Side-chain requirements of an antibody against a tyrosyl-tRNA synthetase

A protein surface that mixes acidic, basic and hydrophobic side chains poses a difficult chemical problem: a binder must cover the nonpolar groups while compensating any charges it strips of water. The site considered here is such a surface, formed largely by strands and loops of a tyrosyl-tRNA synthetase from a mine drainage metagenome. The sequence may represent only one domain of the enzyme. All structures and binding outcomes are computed predictions, not measurements.

Target sequence: MRGEGDINALSLQDMSIPAEGLRLPTLLTAAGLTSSNSEANRKLRERAVRIDGEVCEDAARVFLPGFEGLLQVGKRSFARVRLSAR

Starting antibody Fv: VH: EVQLVESGGGLVQPGGSLRLSCAASGFDSIFFIIHWVRQAPGKGLEWVARILLIIDKTRYADSVKGRFTISADTSKNTAYLQMNSLRAEDTAVYYCSRLDLRSETETDVWGQGTLVTVSS VL: DIQMTQSPSSLSASVGDRVTITCRASQDVLEELAWYQQKPGKAPKLLIYSVDNLQSGVPSRFSGSRSGTDFTLTISSLQPEDFATYYCQQRKKTPYTFGQGTKVEIK

Folding the sequences together gives this model.
């Protein structure tokens, strides 16, 4: 049930990633926000992707171990992630 | 209907401290971004700080970094701005505003502001 | 930081006039640009978000447009209640900078 006061219901996803990081489409797919990198790239071109509330269209952006943030695709798909080195 | 109410403004000497509050009504606050924006008398708007509530992640304008701390008590739907080491140039009306990340339309909601005067 | 340069600083116009206010970003802000109206003693009011989307309750005489890093707010037929100061704001990345404002005075 979602109601008032359920502001911390979004579970943190701890993700082990390569030391060189993940590009944004791969991160979105790995976080479960898109079903494929193709869908992720389409959502990026549509400017439907936000990182910490800010629009990002850069498919080449790399996310390194140590990143913790909020990923968003569209208005209803969110993932709270924390990236660590494999 | 969502309403924001700022409080805590007043007269304070340079070097002093003050804590502003921004109380909001509503729900689903985990998807809100709370901003503080200030306006010096007769001047334009200046963004000060924001907090992304779901992950408690903050960002600040360079002019206030290290002196101001934005925070929130999500169980009370209230955000705060702790202002330390106040300077004359911090004199302004301080507004809070709220953005809902989930809205299909922009839901930028603003309070009416609270005046902070820093004067010797 | 992204600088937002707004022009003119002020203007006077008659009821019924078409008014155009421009805002130039020093860097690409995509479509993360908002316009606000502020009346004396009041908080800013969002008029337009994402360049050209009217906020609910905003009259259709207001419109926005973009050409590259140049953004325009247009009031197609100025009304007495449109006397105010208008600000653009980029929301692409922090600090979320505002233009310096344009004061619109009714003749």
């Amino acid at each position: 049930m979602r109601g008032e006061g359920d502001i911390n219901a979004l579970s943190l996803q701890d993700m082990s990633i390569p030391a060189e990081g993940l590009r944004l489409p791969t991160l979105l797919t790995a976080a479960g926000l898109t079903s494929s990198n193709s869908e992720a790239n389409r959502k990026l071109r549509e400017r439907a992707v936000r990182i910490d509330g800010e629009v990002c269209e850069d498919a080449a952006r790399v996310f390194l171990p140590g990143f913790e943030g909020l990923l968003q695709v569209g208005k209803r798909s969110f993932a709270r992630v924390r990236l660590s080195a494999r | 209907e969502v309403q924001l109410v700022e409080s805590g403004g007043g007269l304070v000497q340079p070097g002093g401290s003050l804590r502003l509050s921004c109380a909001a009504s509503g729900f689903d606050s985990i998807f809100f971004i709370i901003h503080w924006v200030r306006q010096a008398p007769g001047k334009g708007l200046e963004w000060v700080a924001r907090i992304l509530l779901i992950i408690d992640k903050t960002r600040y304008a360079d002019s206030v970094k290290g002196r101001f701390t934005i925070s929130a008590d999500t169980s009370k739907n209230t955000a705060y701005l702790q202002m330390n080491s106040l300077r004359a140039e911090d004199t302004a009306v301080y507004y809070c505003s709220r953005l809902d990340l989930r809205s299909e339309t922009e839901t930028d909601v603003w309070g009416q502001g609270t005046l902070v005067t820093v004067s010797s | 930081d992204i600088q937002m340069t707004q022009s003119p600083s002020s203007l006077s116009a008659s009821v019924g006039d078409r008014v155009t206010i421009t805002c130039r970003a020093s860097q690409d802000v995509l479509e993360e640009l908002a316009w606000y109206q502020q009346k004396p003693g009041k908080a800013p009011k969002l008029l337009i978000y994402s360049v050209d989307n009217l906020q609910s309750g905003v009259p259709s005489r207001f419109s926005g447009s973009r050409s590259g890093t140049d953004f325009t707010l247009t009031i197609s037929s100025l009304q007495p209640e449109d006397f105010a100061t208008y600000y653009c704001q980029q929301r692409k990345k922090t600090p979320y900078t505002f233009g310096q404002g344009t004061k619109v005075e009714i003749k």

Binder residues are marked HC (heavy chain) or LC (light chain), and unmarked residues belong to the target. Numbering is sequential along each chain and follows no antibody convention. Each candidate is made from, and compared with, the best design so far, initially the starting Fv.

1. The first candidate carries HC Ile55Leu, in CDR-H2, where the isoleucine rests against Gly69, Leu70 and Arg80. Predicted affinity matches that of the starting design, which is retained. Leucine keeps these contacts and adds Glu68, while HC Ile54 reaches Arg80. The position appears indifferent to where the side chain branches.

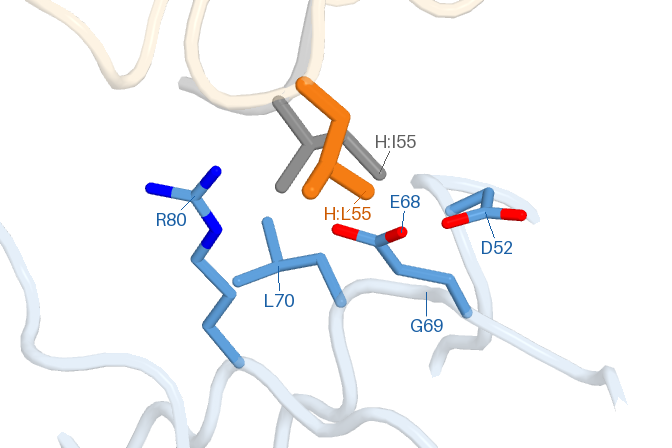
HC Ile55Leu near target Asp52, Glu68, Gly69, Leu70 and Arg80, with the old side chain in gray, the new one in orange and target residues in blue. Only one of the repeated predictions is pictured each time, with dashes for its possible hydrogen bonds; a bond that most other predictions lack is treated as absent in the text.

2. HC Phe31Leu replaces a CDR-H1 ring that lies against Phe78. The variant is predicted to be an equivalent binder and is not adopted. Leucine still meets Phe78, suggesting that an aliphatic group serves about as well as an aromatic one.

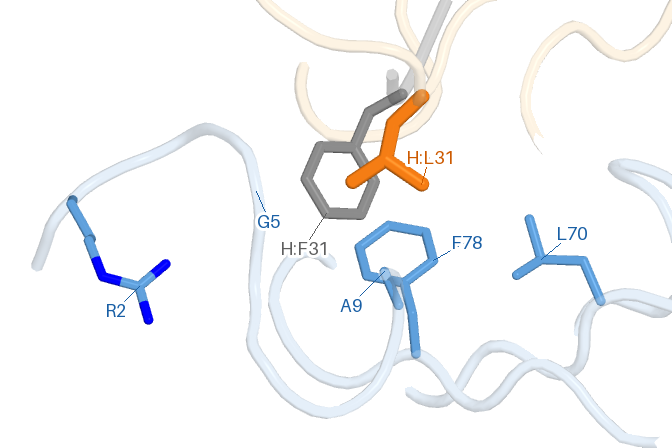
HC Phe31Leu with target Leu70 and Phe78.

3. Consider next HC Asp28Gln with HC Lys57Tyr. The CDR-H1 aspartate has no steady target contact, whereas the CDR-H2 lysine lies along Asp52, forms a salt bridge with it and hydrogen-bonds to the Glu68 backbone. The pair hurts predicted binding and is discarded. Tyrosine retains only packing against Asp52, and HC Arg59 loses its salt bridges to Asp52 and Glu54. Since the glutamine also makes no steady contact, disruption of this charged network is the likelier cause.

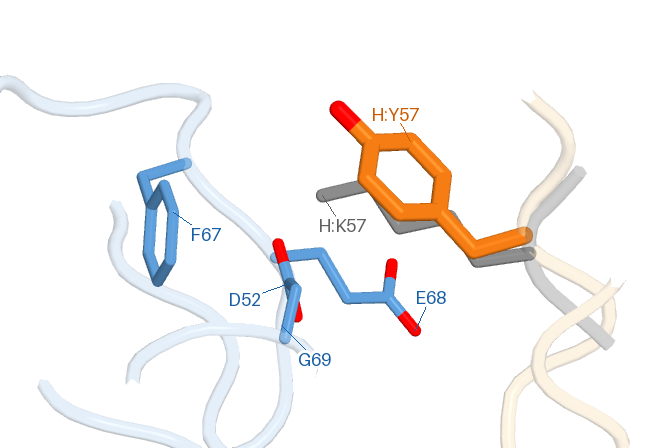
HC Lys57Tyr with target Asp52, Phe67, Glu68 and Gly69.

4. HC Phe31Lys alters the partner of Phe78, and LC Leu30Val shortens a CDR-L1 residue touching Arg47 and Glu57. The predicted affinity trails that of the best design so far, so neither is kept. Valine preserves both contacts, but lysine leaves Phe78 for Ile7 and Asn8. Given the tolerance of leucine at HC 31, lost hydrophobic cover is a plausible explanation, although the valine may contribute.

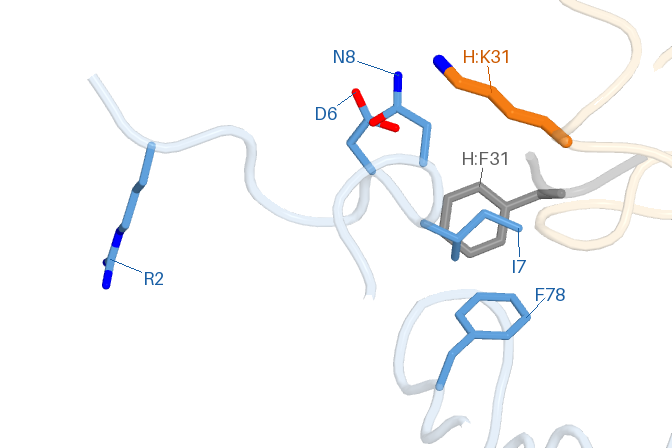
HC Phe31Lys with target Ile7, Asn8 and Phe78.

5. HC Arg102Glu reverses the charge of a CDR-H3 residue lying against Phe78, while LC Glu32Asp shortens a CDR-L1 residue that pairs with Arg50 and touches Val55. Their modelled effect is to reduce binding, and both are dropped. The new glutamate still meets Phe78, but the aspartate trades its partners for a salt bridge with Arg47, and the LC Thr94 backbone loses its hydrogen bond to Glu54. The loss may reflect this light-chain rearrangement, the charge reversal, or both.

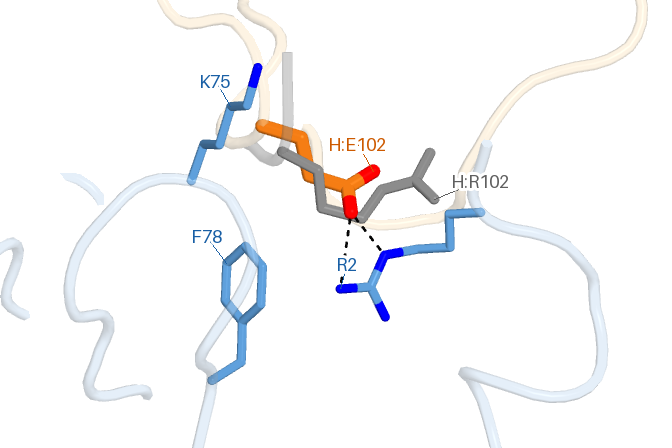
HC Arg102Glu with target Arg2, Lys75 and Phe78.

6. HC Ile30Phe enlarges a CDR-H1 residue touching Ile7, and HC Ser103Lys replaces a CDR-H3 residue with a backbone hydrogen bond to Lys75. The prediction is no appreciable change, and the starting design stands. Phenylalanine finds no steady partner, and the new lysine only grazes Lys75. Neither original contact seems essential, unless opposing effects cancel.

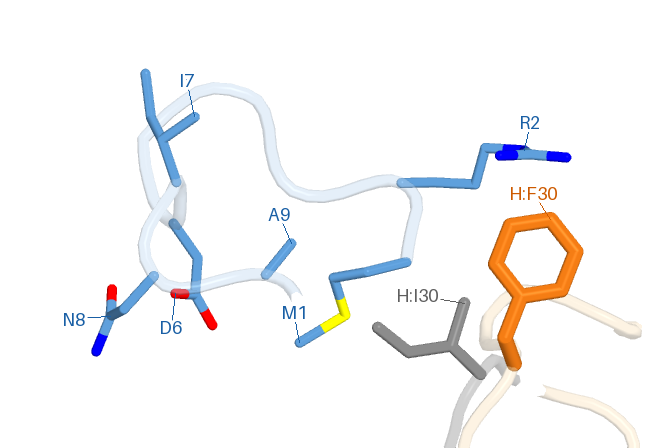
HC Ile30Phe with target Asp6, Ile7, Asn8 and Ala9.

7. HC Lys57Val changes, on its own, the lysine that engages Asp52 and the Glu68 backbone. Predicted affinity decreases, and lysine is retained. Valine makes no steady contact with the target. This isolated mutation shows that the position matters in the model, probably because a short nonpolar group can neither reach the carboxylate nor donate a hydrogen bond.

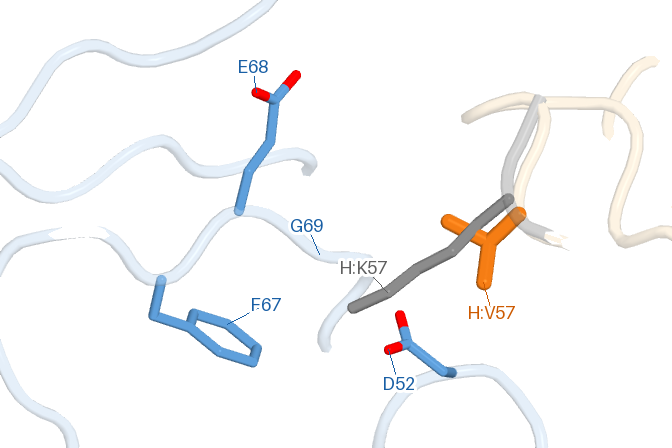
HC Lys57Val with target Asp52, Phe67, Glu68 and Gly69.

8. HC Ile54Val trims a CDR-H2 residue contacting Leu10 and Leu70, while LC Glu31Asn replaces a CDR-L1 residue salt-bridged to Arg47. This variant is predicted to be a stronger binder and becomes the best design so far. Valine keeps both leucine contacts, and asparagine only brushes Arg47. The contacts do not explain the gain, nor can it be assigned to either mutation, but the salt bridge appears dispensable.

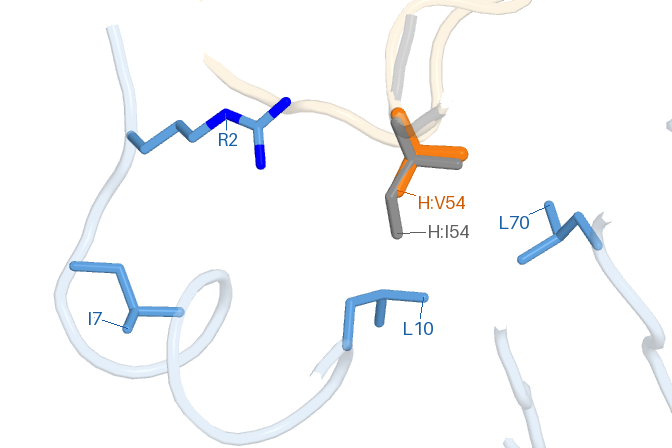
HC Ile54Val with target Ile7, Leu10 and Leu70.

9. Consider now HC Lys57Arg, at the partner of Asp52 and Glu68, together with HC Ser103Glu, where serine by this stage only grazes Lys75. The combination hurts predicted binding and is set aside. Arginine preserves the salt bridge and hydrogen bond but not the packing against Asp52, and glutamate remains marginal to Lys75. Lysine's shape may therefore matter alongside its charge, though the added acid could also be responsible.

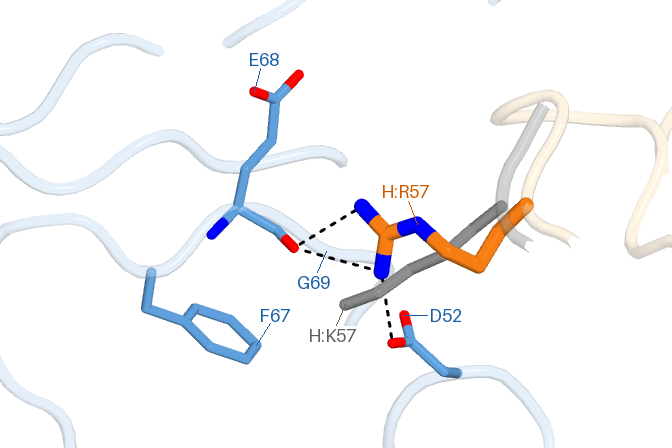
HC Lys57Arg with target Asp52, Phe67, Glu68 and Gly69.

10. HC Leu53Phe changes a CDR-H2 residue with no steady contact, and LC Tyr96Asp replaces a CDR-L3 tyrosine that lies against Glu54 and hydrogen-bonds to it. Modelled affinity falls below that of the best design so far, which is kept. Neither new residue engages the target, although LC Lys92 regains a hydrogen bond to the Val55 backbone. The lost tyrosine interaction is the likelier cause, since aspartate is short and would be a poor partner for another acid.

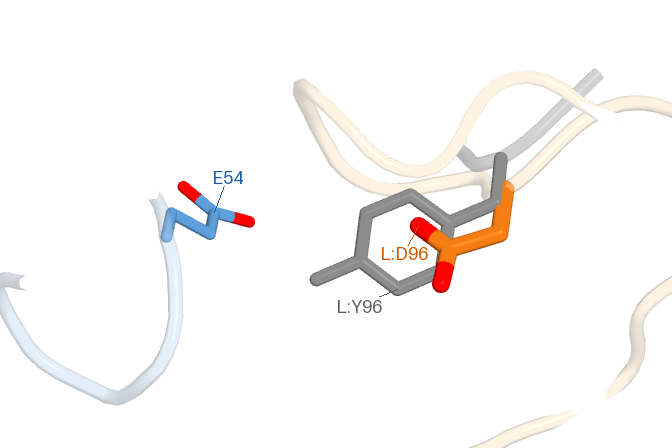
LC Tyr96Asp with target Glu54.

11. LC Leu30Ile moves the branch point of a side chain now touching Arg47, Val55 and Glu57. Its predicted effect is to improve binding, and it is carried forward. Isoleucine keeps Val55 and Glu57 but releases Arg47, and LC Glu32 loses its salt bridge to Arg50. The gain belongs to this mutation alone, yet no new contact accounts for it; a better local fit is one possibility.

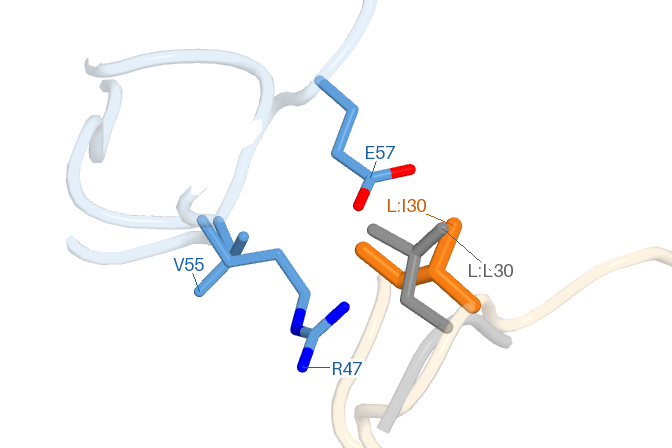
LC Leu30Ile with target Arg47, Val55 and Glu57.

12. HC Ile55Asp puts a charge at the position contacting Gly69, Leu70 and Arg80, while HC Leu99Gln changes a CDR-H3 residue without steady contacts. The prediction is a gain, and both mutations join the best design so far. Aspartate gives up the packing and sits near the like-charged Asp52, while glutamine lightly touches Arg50 and Gly53. These contacts offer no clear explanation, and either mutation could be masking a cost of the other.

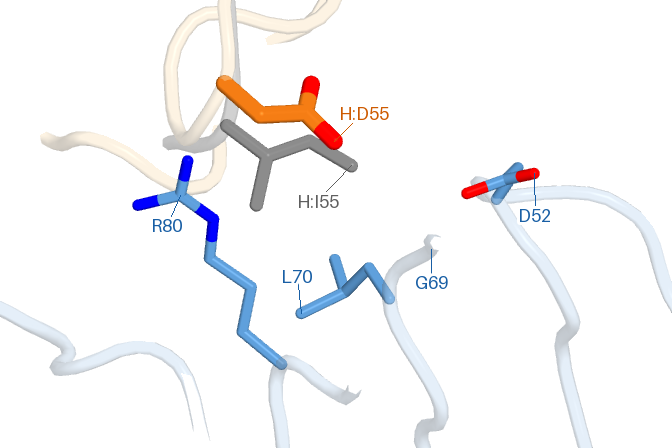
HC Ile55Asp with target Asp52, Gly69, Leu70 and Arg80.

13. HC Ile30Tyr enlarges a residue that now meets Asp6, Ala9 and Leu10, and LC Tyr96Asn replaces the tyrosine bonded to Glu54. Computed affinity decreases, and the candidate is rejected. The new tyrosine touches Gly5, Asp6, Ile7 and Leu10, but asparagine has no steady partner, and recovered light-chain contacts with Arg47, Arg50 and Val55 do not compensate. Both candidates lacking LC Tyr96 thus lose ground, which points to its reach toward Glu54, although neither isolates it.

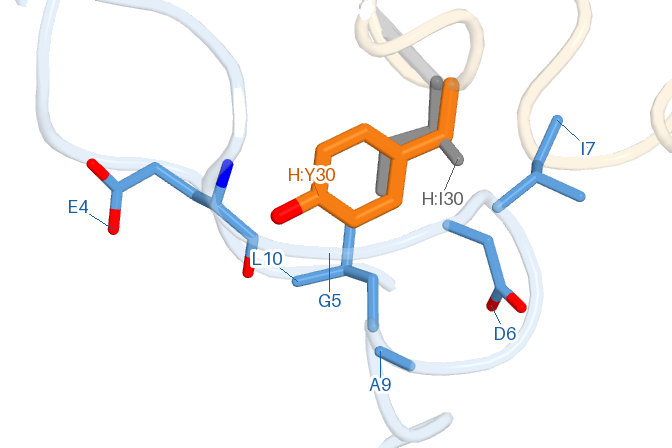
HC Ile30Tyr with target Gly5, Asp6, Ile7, Ala9 and Leu10.

14. LC Ile30Gln makes the partner of Val55 and Glu57 polar, and LC Lys92Thr shortens a CDR-L3 residue now in marginal contact with Glu54 and Val55. The variant is a predicted equal of the best design so far and is not adopted. Glutamine lies against Glu57 and hydrogen-bonds to the backbone at Val55 and Glu57, while threonine just reaches Glu54. Polar bonding can apparently substitute for nonpolar contact here.

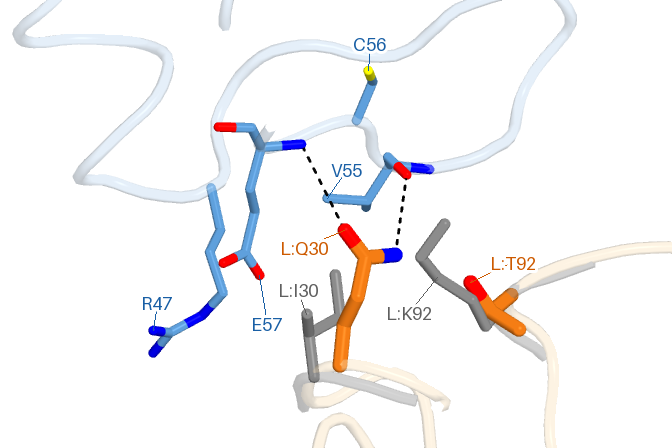
LC Ile30Gln and LC Lys92Thr with target Arg47, Val55, Cys56 and Glu57.

15. Consider HC Lys57Arg again, now with HC Leu101Thr. The lysine engages Asp52 and Glu68; the CDR-H3 leucine contacts Gly53 and Phe78 and makes a backbone hydrogen bond to Gln72. The pair severely hurts predicted binding and is discarded. Arginine again keeps only the polar bonds, and threonine only the bond to Gln72. The binder shifts, gaining contacts with Arg47, Arg50 and Arg80, but HC Arg50 loses the Asp52 backbone, HC Leu52 loses Leu70 and HC Val54 loses Leu10. Because the loss exceeds that of candidate 9, the leucine may help to anchor the interface.

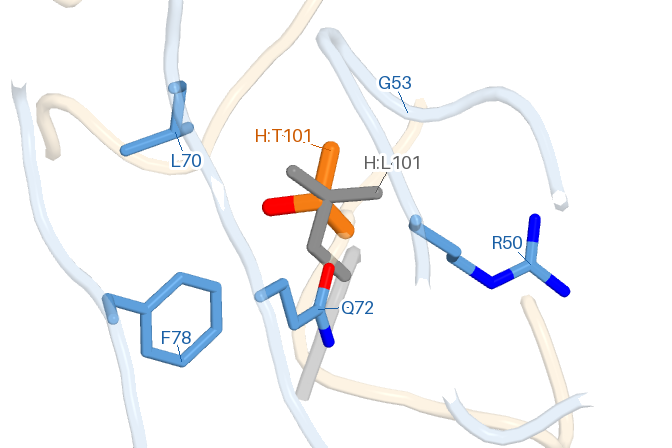
HC Leu101Thr with target Arg50, Gly53, Leu70, Gln72 and Phe78.

16. HC Leu101Lys introduces a charge at the residue contacting Gly53, Gln72 and Phe78, and LC Glu32Asp shortens a residue now touching only Val55. The predicted affinity falls far short of the best design so far, so neither is kept. The model cannot place the binder reliably, leaving no contacts to interpret. A lysine would suit the hydrophobic surroundings poorly, but the aspartate also appeared in candidate 5 and may share responsibility.

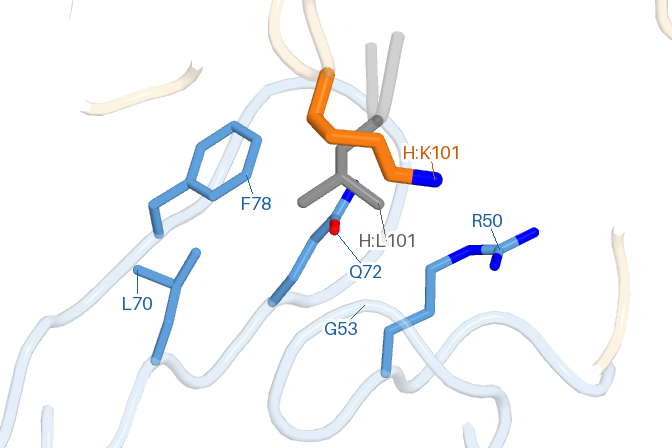
HC Leu101Lys with target Arg50, Gly53, Leu70, Gln72 and Phe78.

17. LC Lys93Arg exchanges basic side chains at a CDR-L3 position that only grazes Glu54. It does essentially nothing to predicted binding, and lysine stays. Arginine is just as loosely engaged, consistent with a peripheral position.

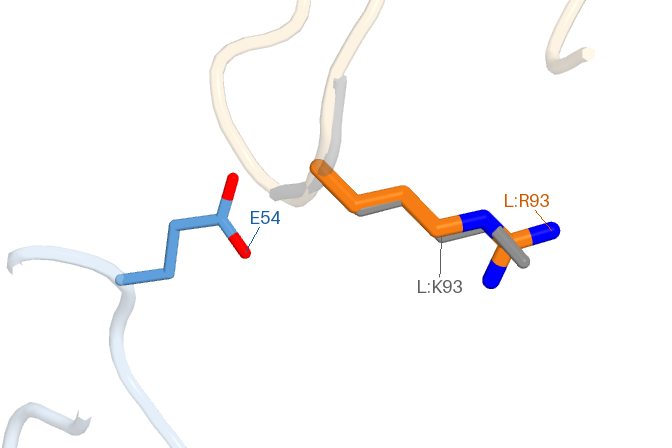
LC Lys93Arg with target Glu54.

The best design overall is candidate 12, which accumulates HC Ile54Val, HC Ile55Asp, HC Leu99Gln, LC Leu30Ile and LC Glu31Asn. Its predicted binding is far better than that of the starting Fv, and its interface is modelled with confidence.

Final design: VH: EVQLVESGGGLVQPGGSLRLSCAASGFDSIFFIIHWVRQAPGKGLEWVARILLVDDKTRYADSVKGRFTISADTSKNTAYLQMNSLRAEDTAVYYCSRQDLRSETETDVWGQGTLVTVSS VL: DIQMTQSPSSLSASVGDRVTITCRASQDVINELAWYQQKPGKAPKLLIYSVDNLQSGVPSRFSGSRSGTDFTLTISSLQPEDFATYYCQQRKKTPYTFGQGTKVEIK

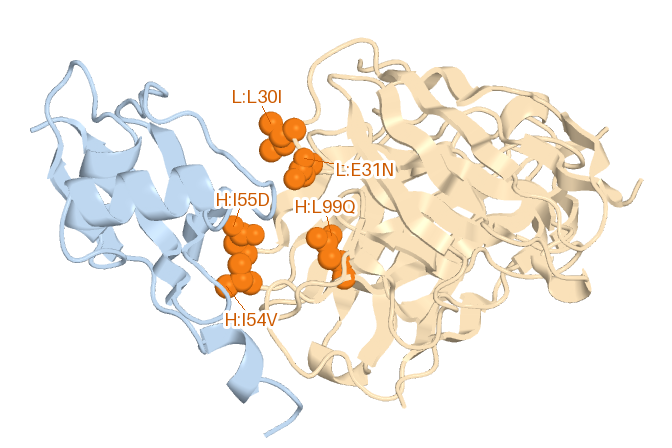
The final complex, with the target in pale blue, the binder in pale orange and side chains that differ from the start as orange spheres.

The predictions favor a binder that answers the acidic pair Asp52 and Glu54 with long hydrogen-bond donors. Lysine at HC 57 has the most direct support, accompanied by HC Arg59 and HC Arg50, which were never varied, and by tyrosine at LC 96. They also favor nonpolar cover for Leu10, Leu70 and Phe78, supplied by HC Leu52, HC Val54, phenylalanine or leucine at HC 31, and especially HC Leu101. Beside Val55 and Glu57, isoleucine is preferred to leucine at LC 30, and glutamine appears tolerated.

Light-chain salt bridges to Arg47 and Arg50 seem optional, as does hydrophobic packing from HC 55, though in the final model Arg50 pairs with HC Glu106 instead. The predictions argue against replacing HC Lys57 and, on evidence from paired mutations only, against polar or charged residues at HC 101, lysine at HC 31, short polar residues at LC 96 and aspartate at LC 32.